# A nanobody against a YlxR domain-containing protein

The target is a YlxR domain-containing protein from Nesterenkonia.

Target sequence: MVPVRTCVGCRRRVEQGDVVRLALAPEAAEPDVDRSPGRRREASQPGRVVVDAAGRMPGRGAWIHPEQECFDTAVRRKAFSRAFRRPVSVESLSFDDVEAAARSRRRS

Starting nanobody, numbered sequentially along the chain: EVQLVESGGGVVQPGGSLRLSCAASGFTSDIEFAYWYRQAAGIERELIASIDDDDDPDYVDSVKGRFTISRDNSENTMYLQMNSLRAEDTGLYYCAALFDGINPYNAGSLYWGQGTLVTVSS

Backbone model:
Amino acid sequence: MVPVRTCVGCRRRVEQGDVVRLALAPEAAEPDVDRSPGRRREASQPGRVVVDAAGRMPGRGAWIHPEQECFDTAVRRKAFSRAFRRPVSVESLSFDDVEAAARSRRRS
Amino acid sequence: EVQLVESGGGVVQPGGSLRLSCAASGFTSDIEFAYWYRQAAGIERELIASIDDDDDPDYVDSVKGRFTISRDNSENTMYLQMNSLRAEDTGLYYCAALFDGINPYNAGSLYWGQGTLVTVSS
């Protein structure tokens, strides 16, 4: 029995093998924006969404079809912030990254 | 100018209730996703409640069952009803929001209030 996931783009339930996992990257260790030595930066920064090609990153995941329309819809509708239940940034995420991860997964 | 303003904070006894409000002004659209954060002294600001565009709320475990997030788009306002308050709920409470049409690719698209202080003490 194969796990079933909801694509954040089209919102259809599909087998996990048909979708790519996304996760929030670990918090940056040395941000350049804080000039005060030792001061904790504000935790209000958006979480950074990245592809989790190996499926091993900790924390809440989101899943998306490796299709341009699903990616564009998810961006337009802010589906990543909805799925992670917090504001997130997708500046480090491209459709090419998602597509490449899907290709790699099918080989394994 | 776009602005979020919190109100409703104050001093309350343990077990008491408070209702926080967050009024939005200067926006041309409804609040799409809304959030409440809190910050205790010496601790990072933490997300405690969210509500999406289908009015589906989510909460961190420490407030689940005691706090209720809601919104009223006719007033362009969101709320946090806080019941069964405890000393550990003391902190500065912030609202934050994403509005329809604001692109999440731009990290500066999230709007914040100035915060309202909640003190739970006997």
């Amino acid at each position: 029995m194969v796990p079933v996931r909801t694509c954040v783009g089209c919102r259809r339930r599909v087998e996990q093998g048909d979708v790519v996992r996304l996760a929030l990257a670990p918090e940056a260790a040395e941000p350049d924006v804080d000039r005060s030595p030792g001061r904790r930066r504000e935790a209000s920064q958006p979480g950074r969404v990245v592809v989790d090609a190996a499926g091993r990153m900790p924390g809440r995941g989101a899943w998306i079809h490796p299709e341009q329309e699903c990616f564009d819809t998810a961006v337009r509708r802010k589906a990543f912030s909805r799925a992670f239940r917090r504001p997130v940034s997708v500046e480090s995420l491209s459709f090419d990254d998602v597509e490449a991860a899907a290709r790699s997964r099918r080989r394994s | 100018e776009v602005q979020l303003v919190e109100s409703g904070g104050g001093v309350v006894q343990p077990g008491g209730s408070l209702r926080l409000s967050c009024a939005a002004s200067g926006f041309t659209s409804d609040i799409e996703f809304a959030y409440w954060y809190r910050q205790a002294a010496g601790i990072e600001r933490e997300l405690i409640a969210s509500i999406d565009d289908d009015d589906d709320p989510d909460y961190v475990d420490s407030v689940k069952g005691r706090f209720t997030i809601s919104r009223d788009n006719s007033e362009n306002t969101m709320y946090l009803q806080m019941n069964s308050l405890r000393a550990e709920d003391t902190g500065l409470y912030y609202c934050a929001a994403l509005f329809d049409g604001i692109n999440p690719y731009n990290a500066g698209s999230l709007y914040w209030g100035q915060g309202t202080l909640v003190t739970v003490s006997s």

All structures here are modelled, and all binding effects are predicted from them rather than measured.

## The CDR3 loop

What happens with L110Y, which replaces a binder leucine resting against target Pro87?

Prediction: Affinity falls sharply. The mutant has no reliable pose, so contacts cannot explain the loss, though the larger ring may fit poorly in this version of the loop. Leu110 stays.

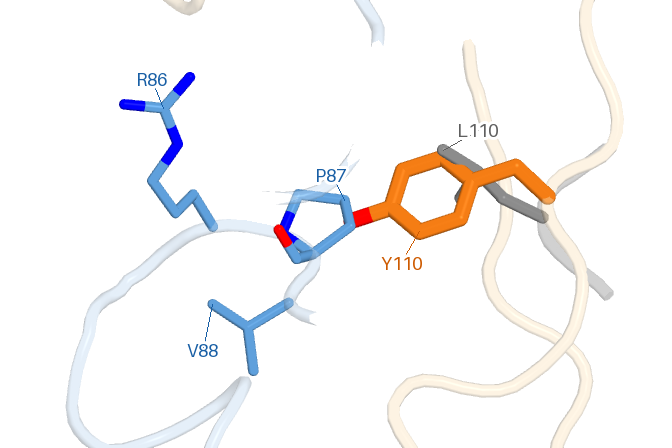
L110Y is overlaid on the earlier pose, with the old side chain gray, the new one orange and target Arg86, Pro87 and Val88 blue. Dashes in these pictures mark polar contacts in a single prediction; the discussion ignores those that don't recur across predictions.

How does P104V fare, earlier in the same loop?

Prediction: Affinity rises, making this the best design so far. Proline lies against target Lys78, whereas valine only grazes target Val75 and Arg76. Those contacts do not explain the gain; perhaps removing the proline ring frees the backbone.

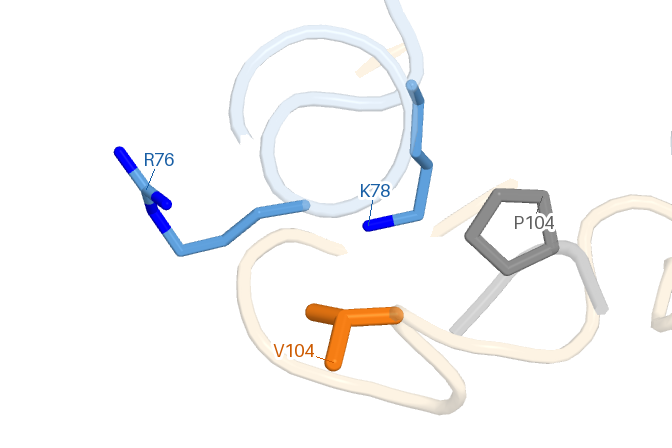
P104V is shown in the new pose near target Arg76 and Lys78.

What if proline returns as part of L98G/V104P/L110F?

Prediction: Affinity is far lower, and no dependable pose emerges. Glycine removes the side chain that meets target Lys78, phenylalanine adds bulk by target Pro87, and proline reverses the previous gain. Their effects cannot be separated, and none is kept.

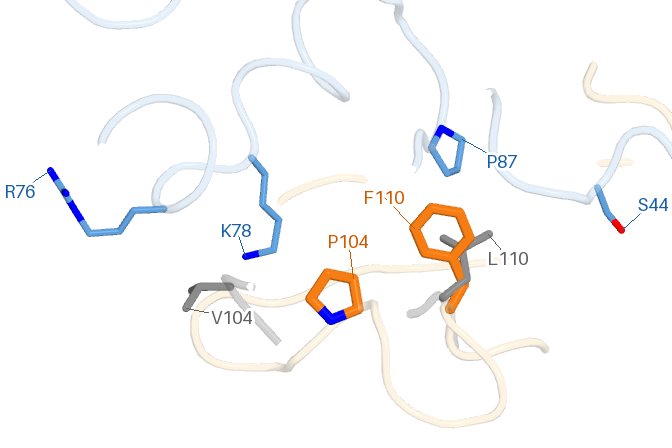
L110F and V104P are overlaid on the earlier pose with target Ser44, Arg76, Lys78 and Pro87.

What does a proline do one position earlier, in N103P?

Prediction: Affinity is essentially unchanged. Asparagine brushes target Lys78 and proline makes no lasting contact, while binder Val104 now settles against that lysine. The substitution is not carried forward.

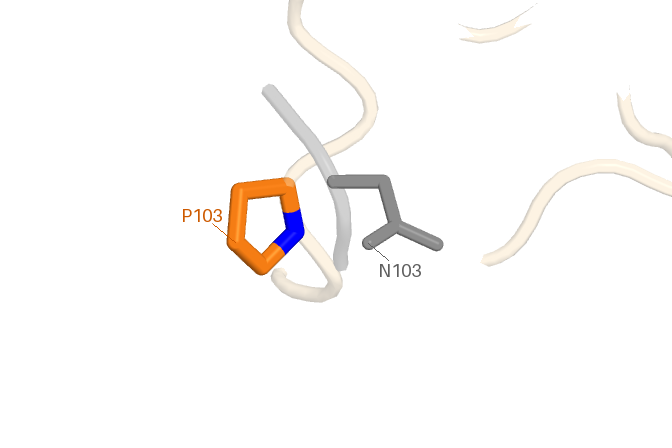
N103P is shown with no target residue close enough to draw.

## CDR2 and the target's arginines

Does the length of an acidic side chain matter in D52E?

Prediction: Affinity falls steeply. In the best design so far, binder Asp52 forms a salt bridge with target Arg85, while the mutant cannot be placed reliably. Glutamate keeps the charge, suggesting that reach or size matters here. Asp52 stays.

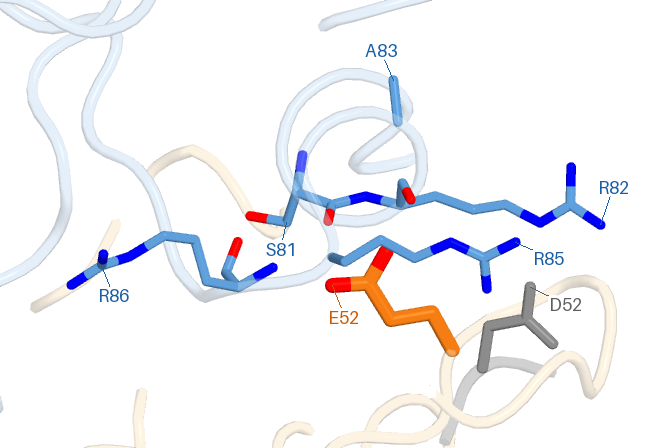
D52E is overlaid on the earlier pose near target Ser81, Arg82, Arg85 and Arg86.

## CDR3 between target Lys78 and Val88

What comes of combining three loop substitutions in D100E/N103P/L110Y?

Prediction: Affinity is higher, and all three join Val104 in the best design so far. The pose shifts. Binder Tyr110 keeps leucine's contact with target Pro87 and adds hydrogen bonds to target Ser81 and the Val88 backbone, which a leucine side chain cannot make. Binder Glu100 grazes target Lys78 where aspartate had no steady partner, and Pro103 brushes it as asparagine did.

Binder Val104 also comes to rest against target Lys78 and Val88, and binder Tyr105 gains a backbone hydrogen bond with target Ser89. Since L110Y alone lowers the starting design's predicted affinity, tyrosine probably depends on the loop around it. No single substitution can take the credit.

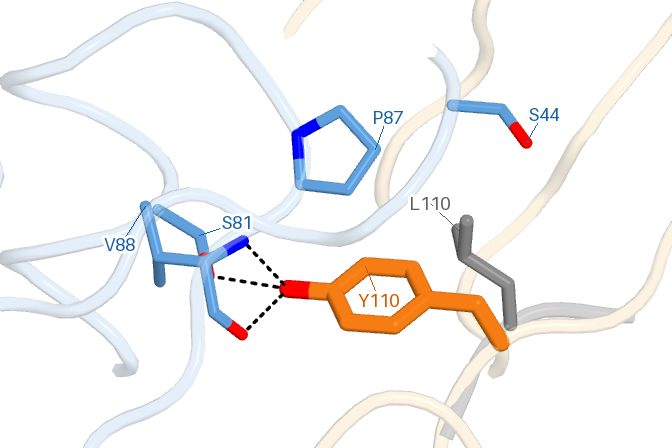
L110Y is shown with target Ser44, Ser81, Pro87 and Val88.

How does the interface respond to a large aromatic ring, V104W?

Prediction: Affinity falls. Tryptophan keeps valine's partners, reaches target Val75, Phe80 and Val90, and hydrogen-bonds to the target Val88 backbone. However, binder Tyr105 loses its backbone pairing with target Val90, which may matter more than the added surface. Val104 stays.

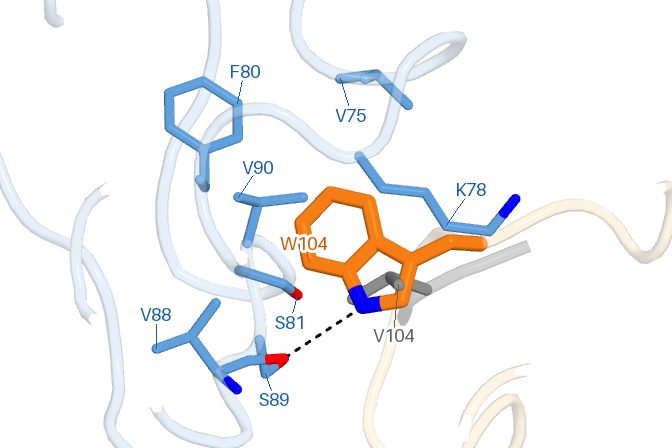
V104W is shown among target Val75, Lys78, Phe80, Val88 and Val90.

What difference does one hydroxyl make in F99Y?

Prediction: Affinity is much lower, so Phe99 remains. This binder residue has a backbone hydrogen bond with target Lys78, and the mutant finds no trustworthy pose. Tyrosine could make the same bond, so the contacts leave the loss unexplained.

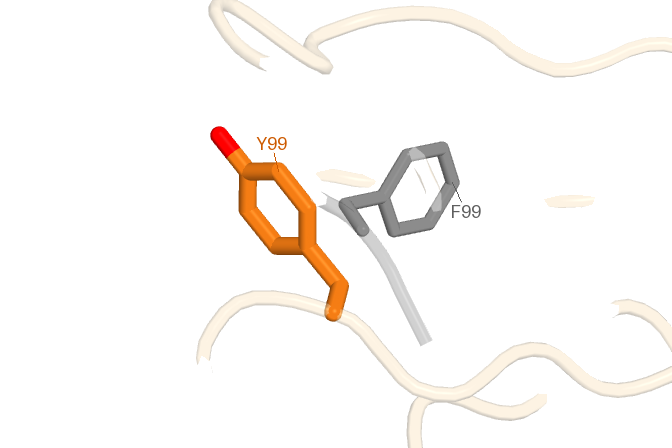
F99Y is overlaid on the earlier pose, with no target residue near enough to draw.

## CDR2 beside target Arg82

What follows when an acid becomes an aromatic in D52W?

Prediction: Affinity falls a long way, with no convincing pose. Binder Asp52 now lies against target Arg82 and pairs with Arg85, whereas tryptophan is bulky and uncharged. Taken with D52E, this suggests that a short acid suits the position, and aspartate is retained.

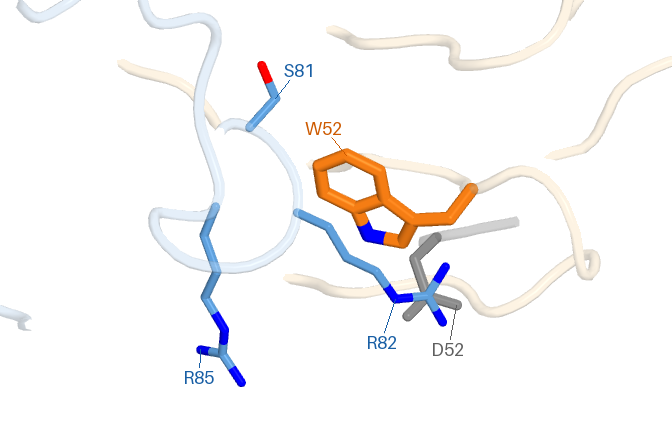
D52W is shown with target Ser81, Arg82 and Arg85.

## CDR3 along target Ser89 to Glu91

How does the loop take I102V/V104P/Y105S?

Prediction: Affinity is far lower, and the mutant's placement is uncertain. Beforehand, binder Ile102 has a backbone hydrogen bond with target Lys78, binder Val104 meets target Lys78 and Val88, and binder Tyr105 runs along target Ser89 to Glu91. Any of the substitutions could disturb this arrangement, and none is kept.

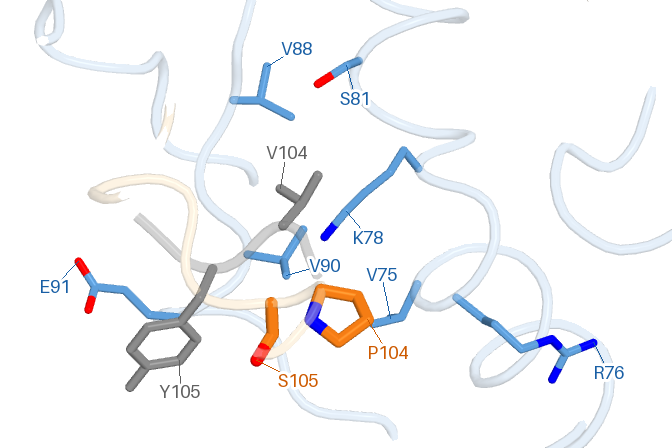
Y105S and V104P are shown near target Val75, Lys78, Val88, Val90 and Glu91.

And if only that tyrosine changes, in Y105Q?

Prediction: Affinity falls sharply, without a reliable pose. Binder Tyr105 makes backbone hydrogen bonds with target Ser89, Val90 and Glu91, and leans on Glu91. Glutamine has the same backbone, so the ring may help hold it in register. Tyr105 stays.

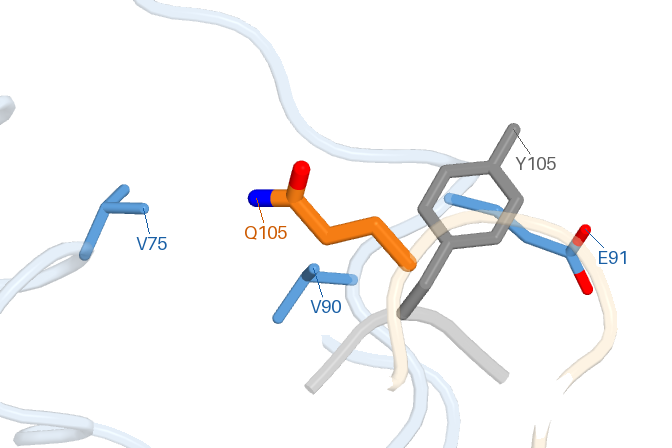
Y105Q is overlaid on the earlier pose with target Val75, Val90 and Glu91.

## The edge of CDR2

What does exchanging a rigid residue for a flexible one do in P57M?

Prediction: Affinity rises, and Met57 enters the best design so far. Both side chains only skim target Arg85. Elsewhere, binder Asn106 gains contact with target Glu91, while binder Asp56 loses its salt bridge to target Arg85. The local contacts offer no explanation, so the benefit may be indirect.

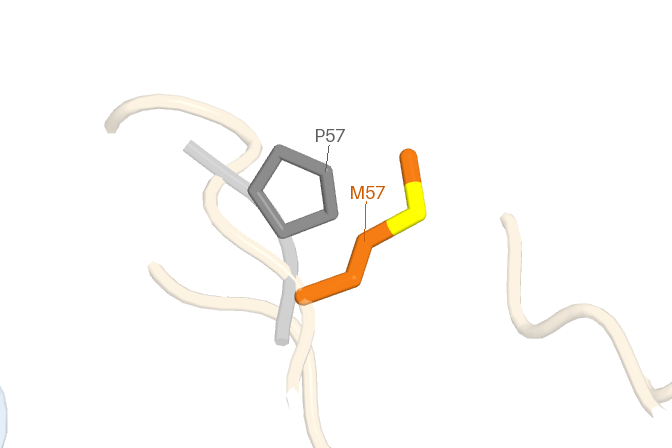
P57M is shown with no target residue within drawing distance.

## The aromatic residues of CDR3 and CDR1

Where does V104Q/Y105F/Y111L leave the design?

Prediction: Affinity is much lower, and the mutant is set aside. Binder Gln104 still meets target Lys78 but trades Val88 for Phe80 and Ser81, hydrogen-bonding to the serine. Binder Phe105 keeps the backbone pairing with target Val90 and Glu91 but loses the Ser89 bond and the packing against Glu91. Neither residue at binder position 111 has a steady partner.

Binder Asp56, Tyr110 and Trp112 gain contacts with target Arg85, Ser81 and Ala43, respectively, while binder Asn106 loses its hydrogen bond to target Glu91. The losses along this target loop plausibly outweigh the gains, though no substitution can be singled out.

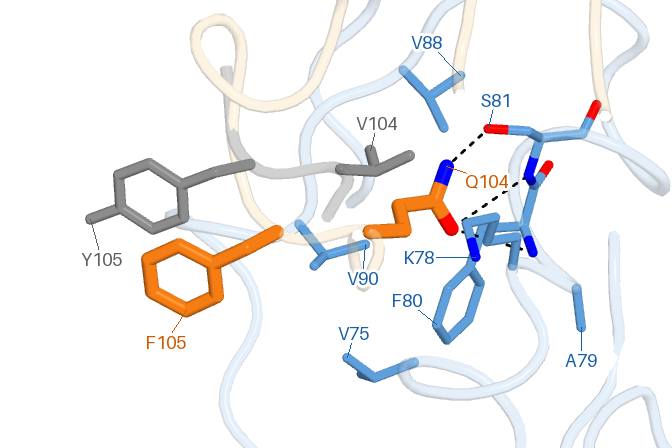
V104Q and Y105F are shown with target Lys78, Phe80, Ser81, Val88 and Val90.

What happens when F33E puts an acid in CDR1, facing basic target residues?

Prediction: Affinity falls heavily, and no clear pose results. Binder Phe33 lies against target Lys78, Ser81 and Arg82. Lysine and arginine have long hydrocarbon stems, which may favor a ring here over an opposite charge. Phe33 stays.

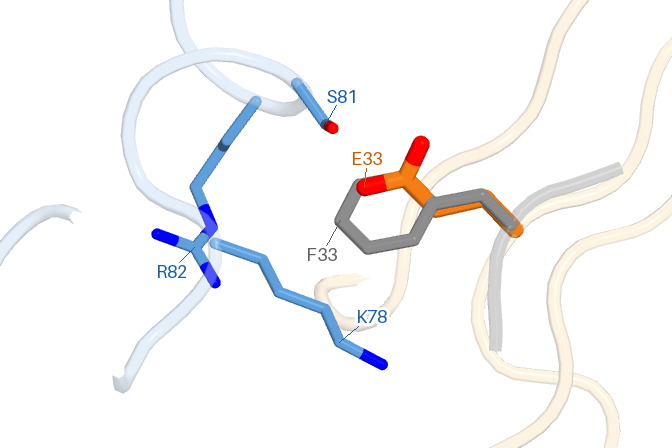
F33E is overlaid on the earlier pose with target Lys78, Ser81 and Arg82.

What if that position stays aromatic, in F33Y/I102R/Y111Q?

Prediction: Affinity is again far lower, and the pose is unresolved. Tyrosine adds a hydroxyl to the ring facing target Ser81 and Arg82, and arginine adds positive charge at a position bonded to target Lys78. Either could contribute, as could losing binder Tyr111. None is adopted.

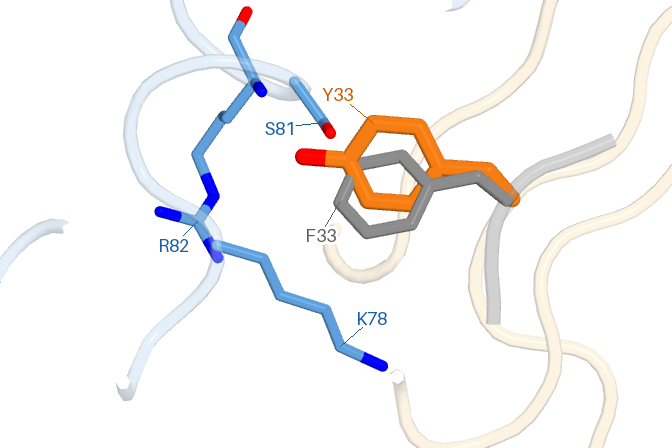
F33Y is overlaid on the earlier pose beside target Lys78, Ser81 and Arg82.

What does Y111E do on its own?

Prediction: Affinity falls steeply, so Tyr111 stays. Neither side chain touches the target steadily, yet the pose shifts: binder Glu32, Tyr37 and Val104 lose their packing against target Lys78, Pro87 and Val88, respectively. The tyrosine may support the shape of CDR3.

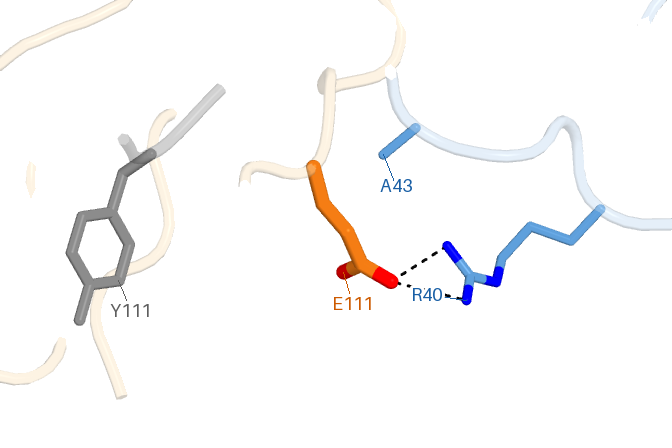
Y111E is shown in the new pose with target Arg40 and Ala43.

## The whole interface

The best design overall carries P57M/D100E/N103P/P104V/L110Y. Its predicted affinity is far higher than the starting design's, and its interface is modelled with moderate confidence.

Final sequence: EVQLVESGGGVVQPGGSLRLSCAASGFTSDIEFAYWYRQAAGIERELIASIDDDDDMDYVDSVKGRFTISRDNSENTMYLQMNSLRAEDTGLYYCAALFEGIPVYNAGSYYWGQGTLVTVSS

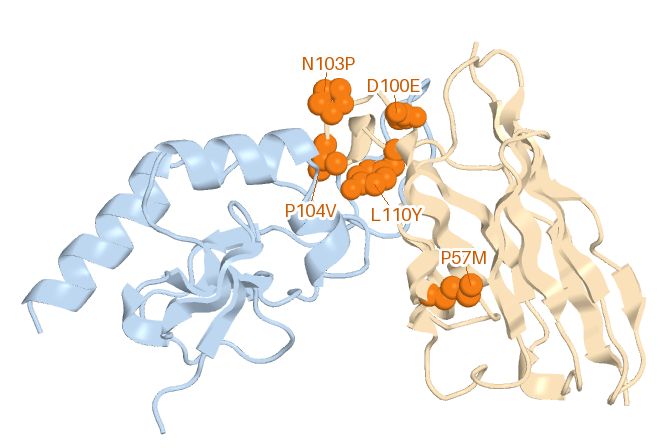
The final complex shows the target in pale blue, the binder in pale orange and the substituted side chains as orange spheres.

The predictions favor a binder that surrounds target Lys78 with an acid at Glu32, nonpolar side chains at Phe33, Leu98 and Val104, and backbone hydrogen bonds at Phe99 and Ile102. Binder Asp53 and Asp58 supply negative charge for target Arg82 and Arg60. Binder Tyr35, Tyr37 and Tyr110 cover target Pro87, although Tyr110 is favored only alongside the other CDR3 substitutions. Binder Tyr105 and polar Asn106 provide hydrogen bonds along target Ser89 to Glu91.

The predictions also favor a short acid at binder position 52, methionine over proline at 57, phenylalanine at 99 and tyrosine at 111, for reasons the final contacts do not fully show. They argue against proline or tryptophan at 104, glutamine at 105, larger residues at 52, and glutamate in place of the rings at 33 and 111, even against so basic a surface.